Substitutions in a nanobody against a DinB-like protein

The target was a DinB-like domain-containing protein from Acidobacteriota, with this sequence: MADLLEALVQIKALAETPPRVAELLRLAPPDAWRRRPDQGVWTPVEVLAHLADAELFFGTRTRLVLTSERPFLQPFQGAVLAELAGYNSWPPAVAFERFRSRRVETLELLSSCSAAGLARVGVHPVRGETSVADLVALALAHDTDHVGQMRERLGIAVALDRGEAEAVWRR

The starting nanobody, numbered sequentially rather than by an antibody scheme, was: EVQLVESGGGLVQTGGSLRLSCTASGSIFTNIELGWYRQVPGTQYELVAGITTSGSTNYEDSVKGRFTISRDNAKNTLYLQMNSLKPEDTGMYYCAGVDVTYLDLSWGQGTQVTVSS

The two are predicted to dock like this:
């Protein structure tokens, strides 16, 4: 459970993920985005496409919690969807724009939430009662994990140009 | 894809104990959030207990203080210690897991727990 202040900080942090992904898109050529590191391991573009589709589910779960009493937070099968939708065939710029635009919609929804709204709960398949604030924290952890995976699989050095990184983070 | 196999169910008298196990394969166990569901006859499936990748736990109110969920990452195994069992705990118990990377949900086939008077 996160208090109101922590939830607001985390919502602001969610807004920082798209600029970080945009930097990776700028730093790496398209062919690096489709290079499969090992059998059964997602390529960078598959990770990005997954972020885009996971954002659709995050936005849907949030809407359900805000509008229904204790809704079940329906899971989705991300690995099955990745194969079905052919994630590795997506142009990286298209995958990014889908993620970015969906994140904007989610952030607009969250900006309208009261403290009471952020405290409303749904029922997560294995976590049980899960508030909107908890969903924000989970999304942020999910973002952080996948940005790291993309950076590593693209072969981008961990140390970013400080000036560029600061400009992105200040937005 | 993760595969989940439960064991340890059975018949026990009121007040008794059982320990359920769920062994996971086919995925990195430390990336899986795990839980136990049950279906008591005539009711909906309910989450009995859950445990996150970091070890944080949650319990349904009627089992708090009687049931303990735990995980052993070295053995890729989830446990449910069930003490002070009551007839209303009778049901089919399922292991469920959500991979935090892919967000997939997987289910085991279930193990029967029967608590007699």
């Amino acid at each position: 459970m996160a208090d109101l202040l922590e939830a607001l900080v985390q919502i602001k942090a969610l807004a920082e993920t798209p600029p970080r992904v945009a930097e990776l898109l700028r730093l790496a050529p398209p062919d690096a985005w489709r290079r499969r590191p090992d059998q059964g391991v997602w390529t960078p573009v598959e990770v990005l496409a997954h972020l885009a589709d996971a954002e659709l589910f995050f936005g849907t779960r949030t809407r359900l919690v805000l509008t229904s009493e204790r809704p079940f937070l329906q899971p989705f099968q991300g690995a099955v969807l990745a194969e079905l939708a052919g994630y590795n065939s997506w142009p990286p710029a298209v995958a990014f724009e889908r993620f970015r635009s969906r994140r904007v919609e989610t952030l607009e929804l969250l900006s309208s939430c009261s403290a009471a709204g952020l405290a409303r709960v749904g029922v997560h398949p294995v976590r049980g009662e899960t508030s909107v604030a908890d969903l924000v924290a989970l999304a942020l952890a999910h973002d952080t994990d996948h940005v790291g995976q993309m950076r590593e699989r693209l072969g981008i050095a961990v140390a970013l140009d400080r000036g560029e990184a600061e400009a992105v983070w200040r937005r | 894809e993760v595969q989940l196999v439960e064991s340890g169910g059975g018949l026990v008298q009121t007040g008794g104990s059982l320990r359920l196990s769920c062994t996971a394969s086919g995925s990195i166990f430390t990336n899986i959030e795990l839980g136990w569901y049950r279906q008591v006859p005539g009711t909906q499936y309910e989450l009995v207990a859950g445990i996150t990748t970091s070890g944080s736990t949650n319990y349904e109110d009627s089992v708090k203080g009687r049931f303990t969920i735990s995980r052993d990452n070295a053995k890729n195994t989830l446990y449910l210690q069930m003490n002070s069992l009551k007839p209303e705990d009778t049901g089919m118990y399922y292991c469920a897991g959500v991979d935090v990377t892919y967000l997939d949900l997987s289910w085991g086939q279930g193990t029967q727990v029967t608590v007699s008077s």

Every structure and effect on binding described here came from computation, not experiment.

The first candidate changed the binder's Tyr102 to Glu, in CDR3. The tyrosine lay against target Trp42 and shared a backbone hydrogen bond with target Gly78. Once this substitution was made, the predicted interaction was severely undermined. No reliable pose emerged, perhaps because a short, acidic side chain covers a tryptophan poorly. The starting design remained the incumbent, our best so far.

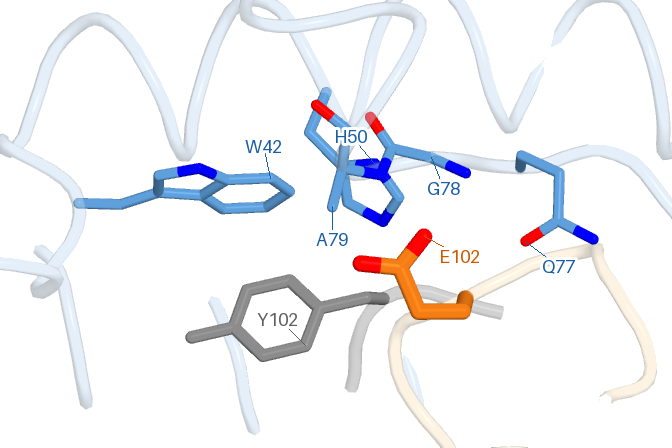
Tyr102 to Glu overlaid on the earlier pose near target Trp42 and Gly78, with the old side chain gray, the new one orange and target residues blue. Dashes in these pictures mark polar contacts in a single prediction; a bond that most other predictions lack is treated as absent in the text.

Next came Asp104 to Phe, also in CDR3. The aspartate rested on target Gln77 and hydrogen-bonded to the backbone of Gly78 and Ala79. The predicted consequence for complex formation was a large loss. The binder could not be placed confidently, plausibly because phenylalanine cannot make those side-chain hydrogen bonds.

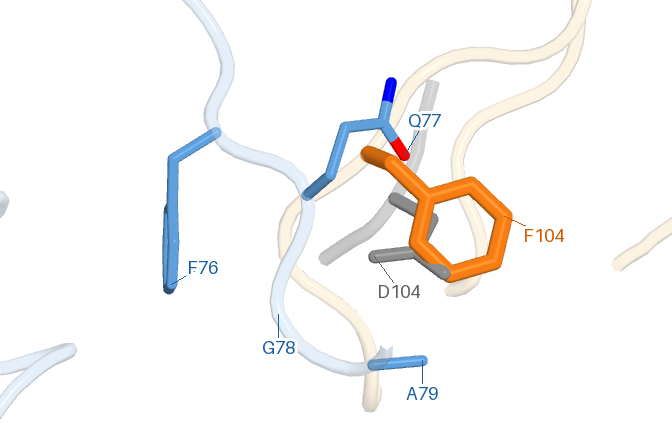
Asp104 to Phe overlaid on the earlier pose, beside target Gln77, Gly78 and Ala79.

The third candidate combined Val100 to Arg with Tyr102 to Arg. The valine only grazed target His142, while the tyrosine held Trp42 and Gly78. The effect on predicted binding was an improvement, and this became the incumbent. Arg100 formed a salt bridge with target Asp145. Arg102 kept the tyrosine's contacts and added a hydrogen bond to the backbone of target Gly40. Either arginine, or both, could have supplied the gain.

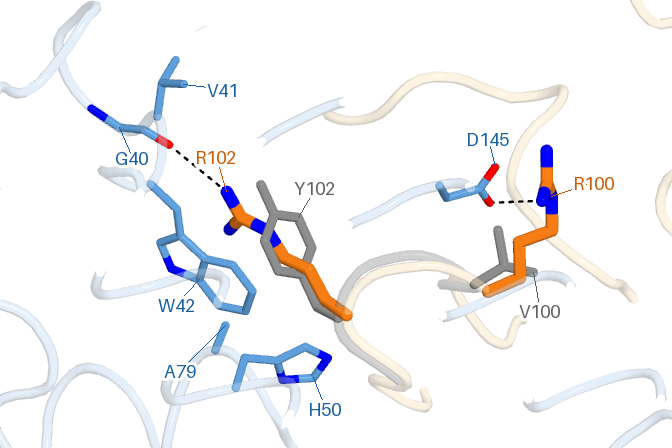
Val100 to Arg and Tyr102 to Arg, with target Gly40, Trp42 and Asp145.

Then came Arg102 to Lys, at the residue now touching target Gly40, Trp42 and Gly78. This was strongly unfavorable for predicted binding and left the pose uncertain. Positive charge alone was evidently insufficient, and arginine's flat, hydrogen-bonding tip may have mattered.

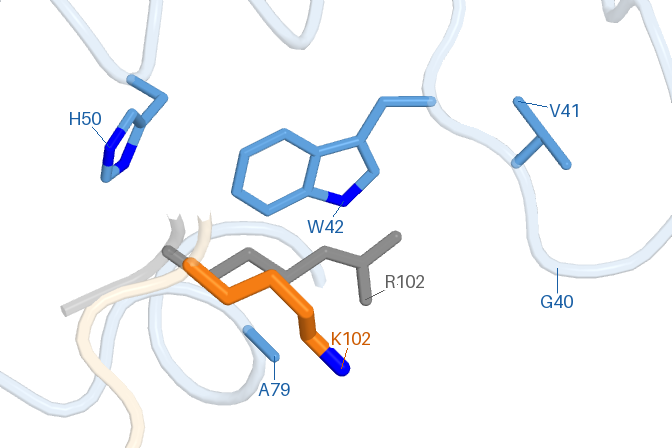
Arg102 to Lys overlaid on the earlier pose, near target Gly40 and Trp42.

Leu103 to Ser altered a CDR3 side chain nestled against target His50, Phe76 and His142. It left the binder's predicted hold far looser than the incumbent's, with no dependable pose. Small, polar serine probably could not fill the space among those rings.

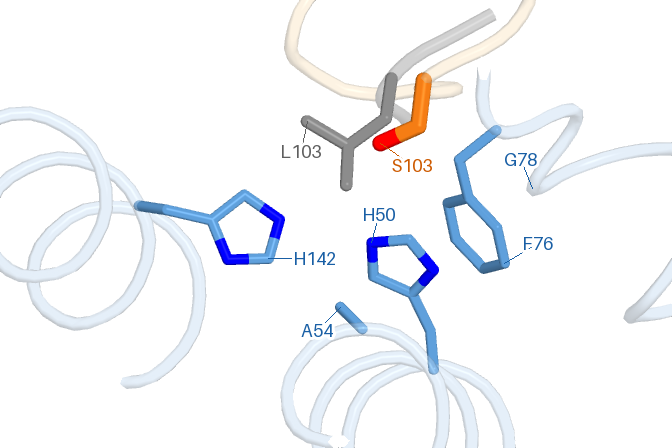
Leu103 to Ser overlaid on the earlier pose, among target His50, Phe76 and His142.

Another candidate paired Asp104 to Tyr with Leu105 to Phe. The aspartate hydrogen-bonded to the backbone of target Phe76, Gly78 and Ala79. The leucine leaned on target Pro75, and its backbone bonded to Gln77. With both substitutions made, the modelled interaction was badly weakened and no convincing pose remained. The earlier result at binder position 104 cast suspicion on the tyrosine, though this pair could not settle it.

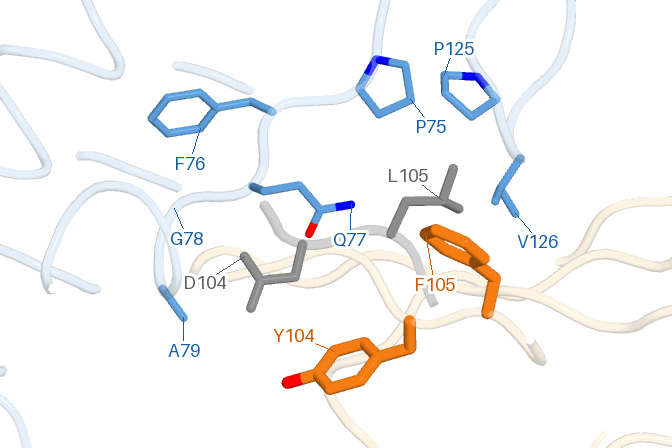
Asp104 to Tyr and Leu105 to Phe overlaid on the earlier pose, along target Pro75 to Ala79.

Gly50 to Leu, in the binder's CDR2, came with Leu103 to Asp. The glycine scarcely met target Val126, whereas the leucine sat among the target's His50, Phe76 and His142. The computed consequence was a steep loss, without a trustworthy pose. Burying a charge in the leucine's place seemed costly, but added bulk at binder position 50 could also have contributed.

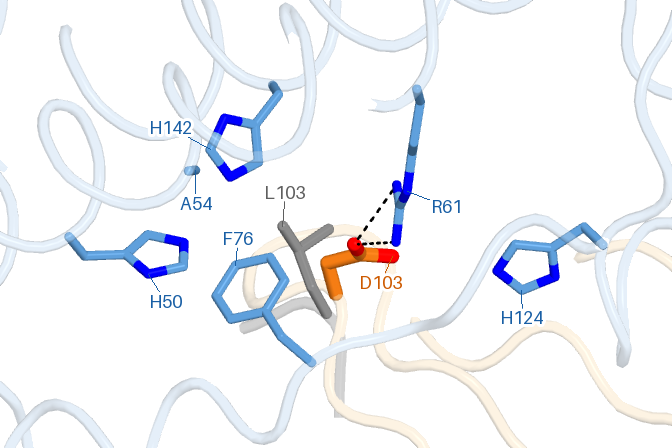
Leu103 to Asp, with target His50, Phe76 and His142.

Next were Leu34 to Asn in CDR1 and Ala96 to Gly at the base of CDR3. Both original residues only brushed target Val126. The expected effect on binding was a large reduction, and the pose became unreliable. Such faint contacts did not explain this, and the pair may instead have disturbed the nanobody's own core.

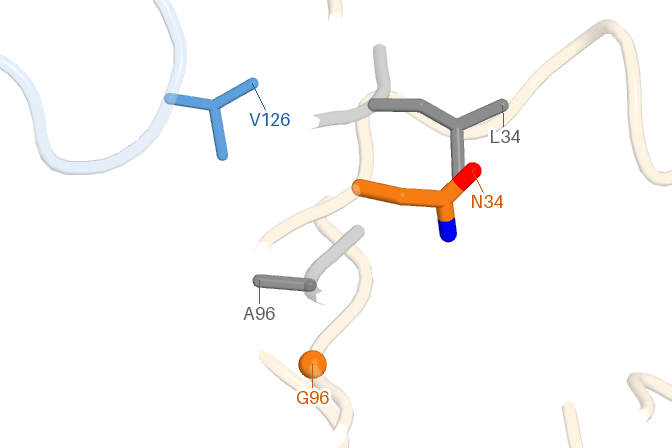
Leu34 to Asn and Ala96 to Gly, with target Val126.

Asn58 to Phe, in CDR2, accompanied Leu103 to Ile. The asparagine hydrogen-bonded to the backbone of target Val126 and Arg127, and the leucine contacted His50, Phe76 and His142. Together they were highly unfavorable for predicted binding, yielding no credible pose. Lost hydrogen bonds, a poor fit of isoleucine's differently branched shape, or both might have been responsible.

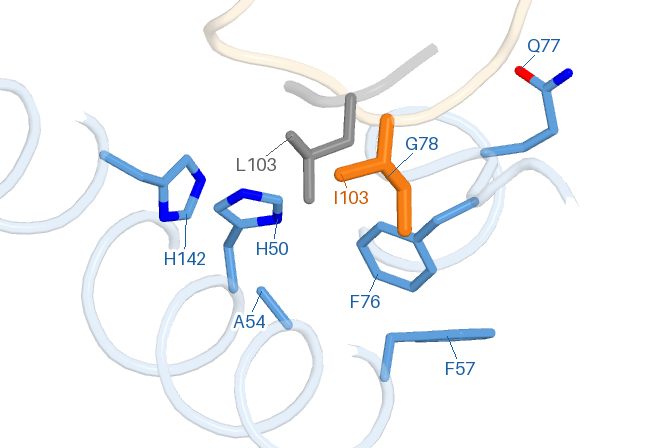
Leu103 to Ile overlaid on the earlier pose, among target His50, Phe76 and His142.

The following candidate joined Glu33 to Leu in CDR1 with Thr52 to Arg in CDR2. Both original residues pressed against target Arg127, the glutamate forming a salt bridge. The pair left the modelled hold much looser, with no secure placement. Removing a negative charge and adding a positive one beside Arg127 probably hurt, although neither substitution was tested alone.

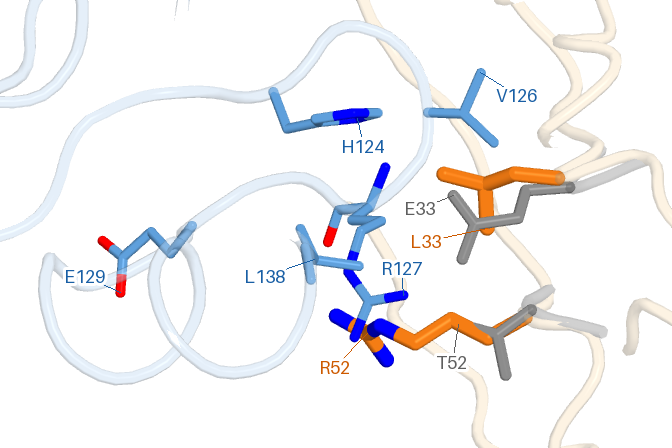
Glu33 to Leu and Thr52 to Arg overlaid on the earlier pose, around target Arg127.

Arg102 to Tyr restored the starting residue while keeping Arg100. The outgoing arginine touched target Gly40, Trp42 and Gly78. Once it was replaced, the predicted interaction was greatly weakened and the pose was in doubt. Arg102 therefore mattered in this background, possibly through its bond to Gly40, though the contacts did not explain so large a drop when tyrosine had served at the start.

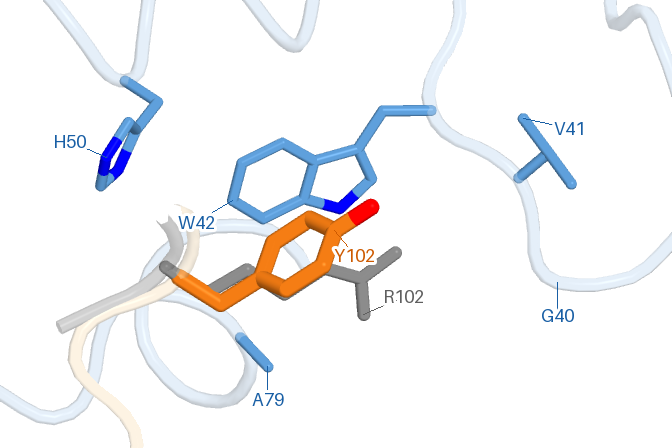
Arg102 to Tyr overlaid on the earlier pose, near target Gly40 and Trp42.

Asn58 to Arg replaced the binder's link to the backbone of target Val126 and Arg127. The predicted consequence was a heavy loss, with no well-defined pose. As with phenylalanine there, a larger side chain may have been unable to reproduce the compact amide's hydrogen bonds.

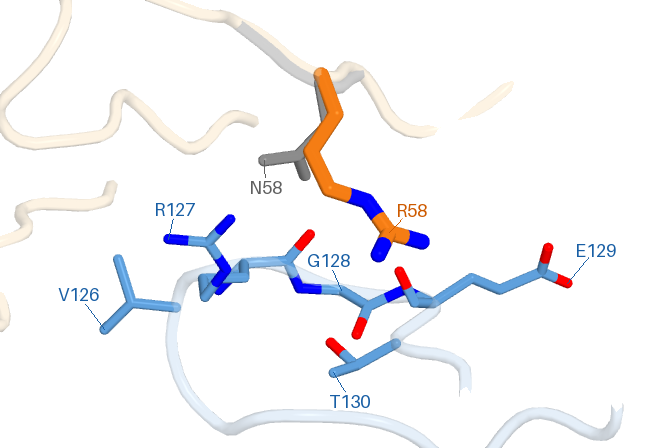
Asn58 to Arg overlaid on the earlier pose, beside target Val126 and Arg127.

Thr101 to Arg changed a CDR3 residue whose backbone hydrogen-bonded to target His50, His142 and His146. The effect on computed binding was an improvement, making this the incumbent. The backbone bonds survived, while the new side chain lay against target Asp145 and His146 and formed a salt bridge with the aspartate. These additions apparently outweighed the like charge of nearby target Arg153.

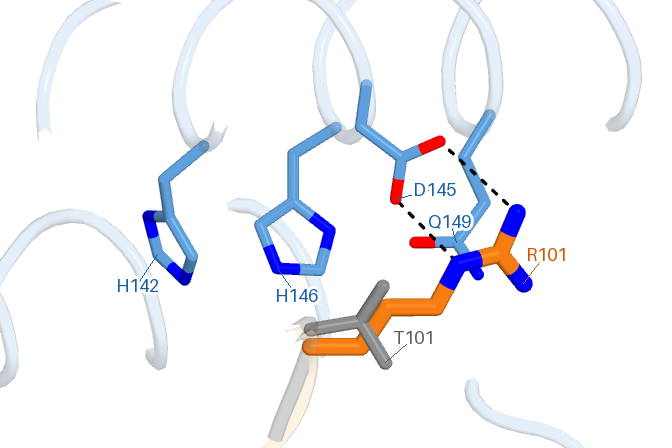
Thr101 to Arg, with target His142, Asp145 and His146.

Leu105 to Phe was then tried alone, where the leucine touched target Pro75 and its backbone bonded to Gln77. It was favorable for predicted binding and was carried forward. Phenylalanine kept those contacts and also reached target Pro125, probably because its broad ring could span both prolines. This pointed further to Tyr104 as the trouble in the earlier pair, although the background had since changed.

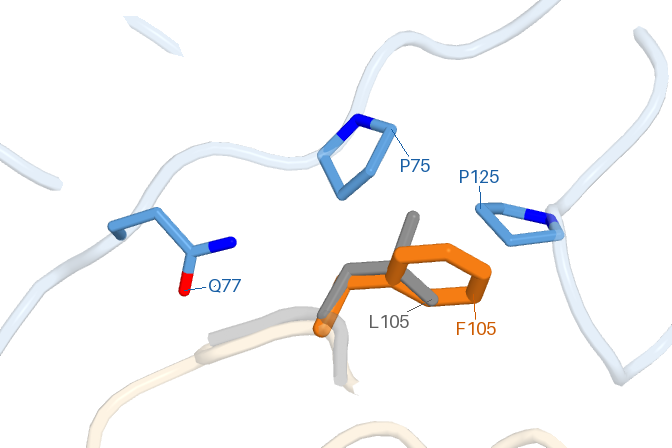
Leu105 to Phe, with target Pro75, Gln77 and Pro125.

Gly97 to Val enlarged a CDR3 residue that just skimmed target Val126. It left the predicted hold looser than the incumbent's. The valine found no lasting contact with the target, and may have constrained the loop without offering anything in return.

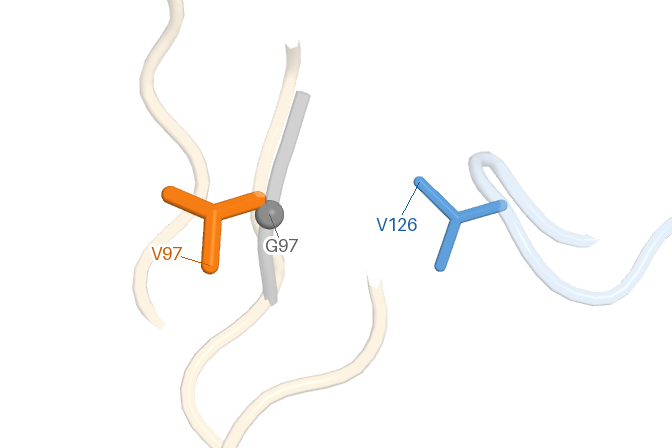
Gly97 to Val, with target Val126.

Leu103 to Ser was revisited in the updated incumbent, where the leucine still met target His50, Phe76 and His142. Once it was made, the modelled interaction was severely undermined, again without a reliable pose. The gains on either side evidently could not replace the leucine's packing.

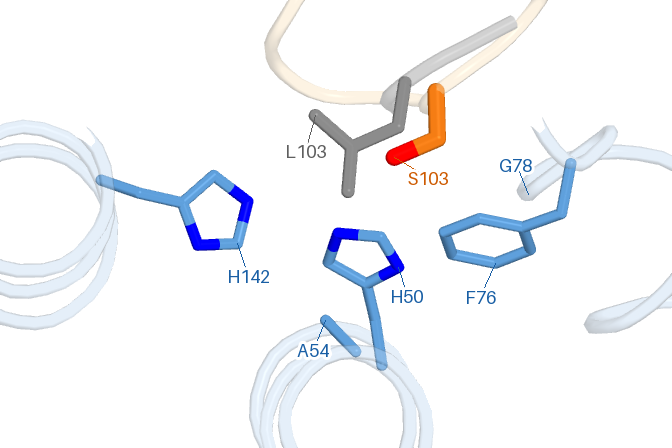
Leu103 to Ser overlaid on the incumbent's pose, among target His50, Phe76 and His142.

The best design thus carried Val100 to Arg, Thr101 to Arg, Tyr102 to Arg and Leu105 to Phe. It was predicted to bind far better than the start, with a confidently modelled interface. Its sequence was: EVQLVESGGGLVQTGGSLRLSCTASGSIFTNIELGWYRQVPGTQYELVAGITTSGSTNYEDSVKGRFTISRDNAKNTLYLQMNSLKPEDTGMYYCAGVDRRRLDFSWGQGTQVTVSS

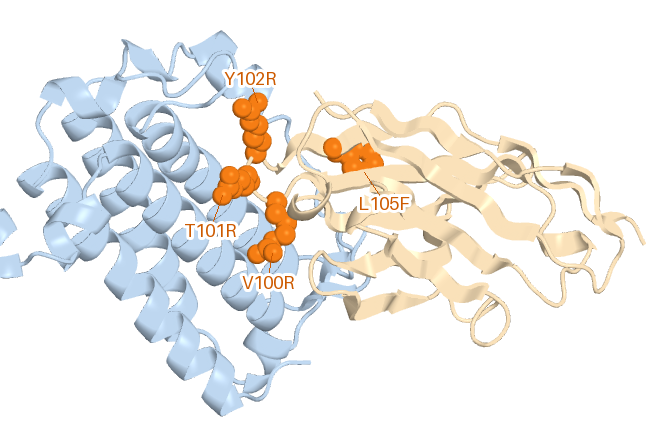
The whole final complex, with the target pale blue, the binder pale orange and the substituted side chains as orange spheres.

For this target, the predictions favored an interface carried largely by binder positions 101 to 105. They favored Arg101 beside target Asp145, Arg102 against Trp42 and the Gly40 backbone, hydrophobic Leu103 among His50, Phe76 and His142, compact Asp104 bonding to the Gly78 and Ala79 backbone, and aromatic Phe105 across Pro75 and Pro125. Binder Arg100 was retained, but its salt bridge was absent from the final model and its own value remained unproven.

Around the target's loop from Pro125 to Arg127, they favored keeping the binder's acidic Glu33, small Thr52 and hydrogen-bonding Asn58. Binder Tyr37, Leu47 and Val98 also contacted that loop but were never varied. The predictions argued against Glu, Lys or a return to Tyr at binder position 102, small polar residues at 103, aromatics at 104, bulky residues at 58 and valine at 97.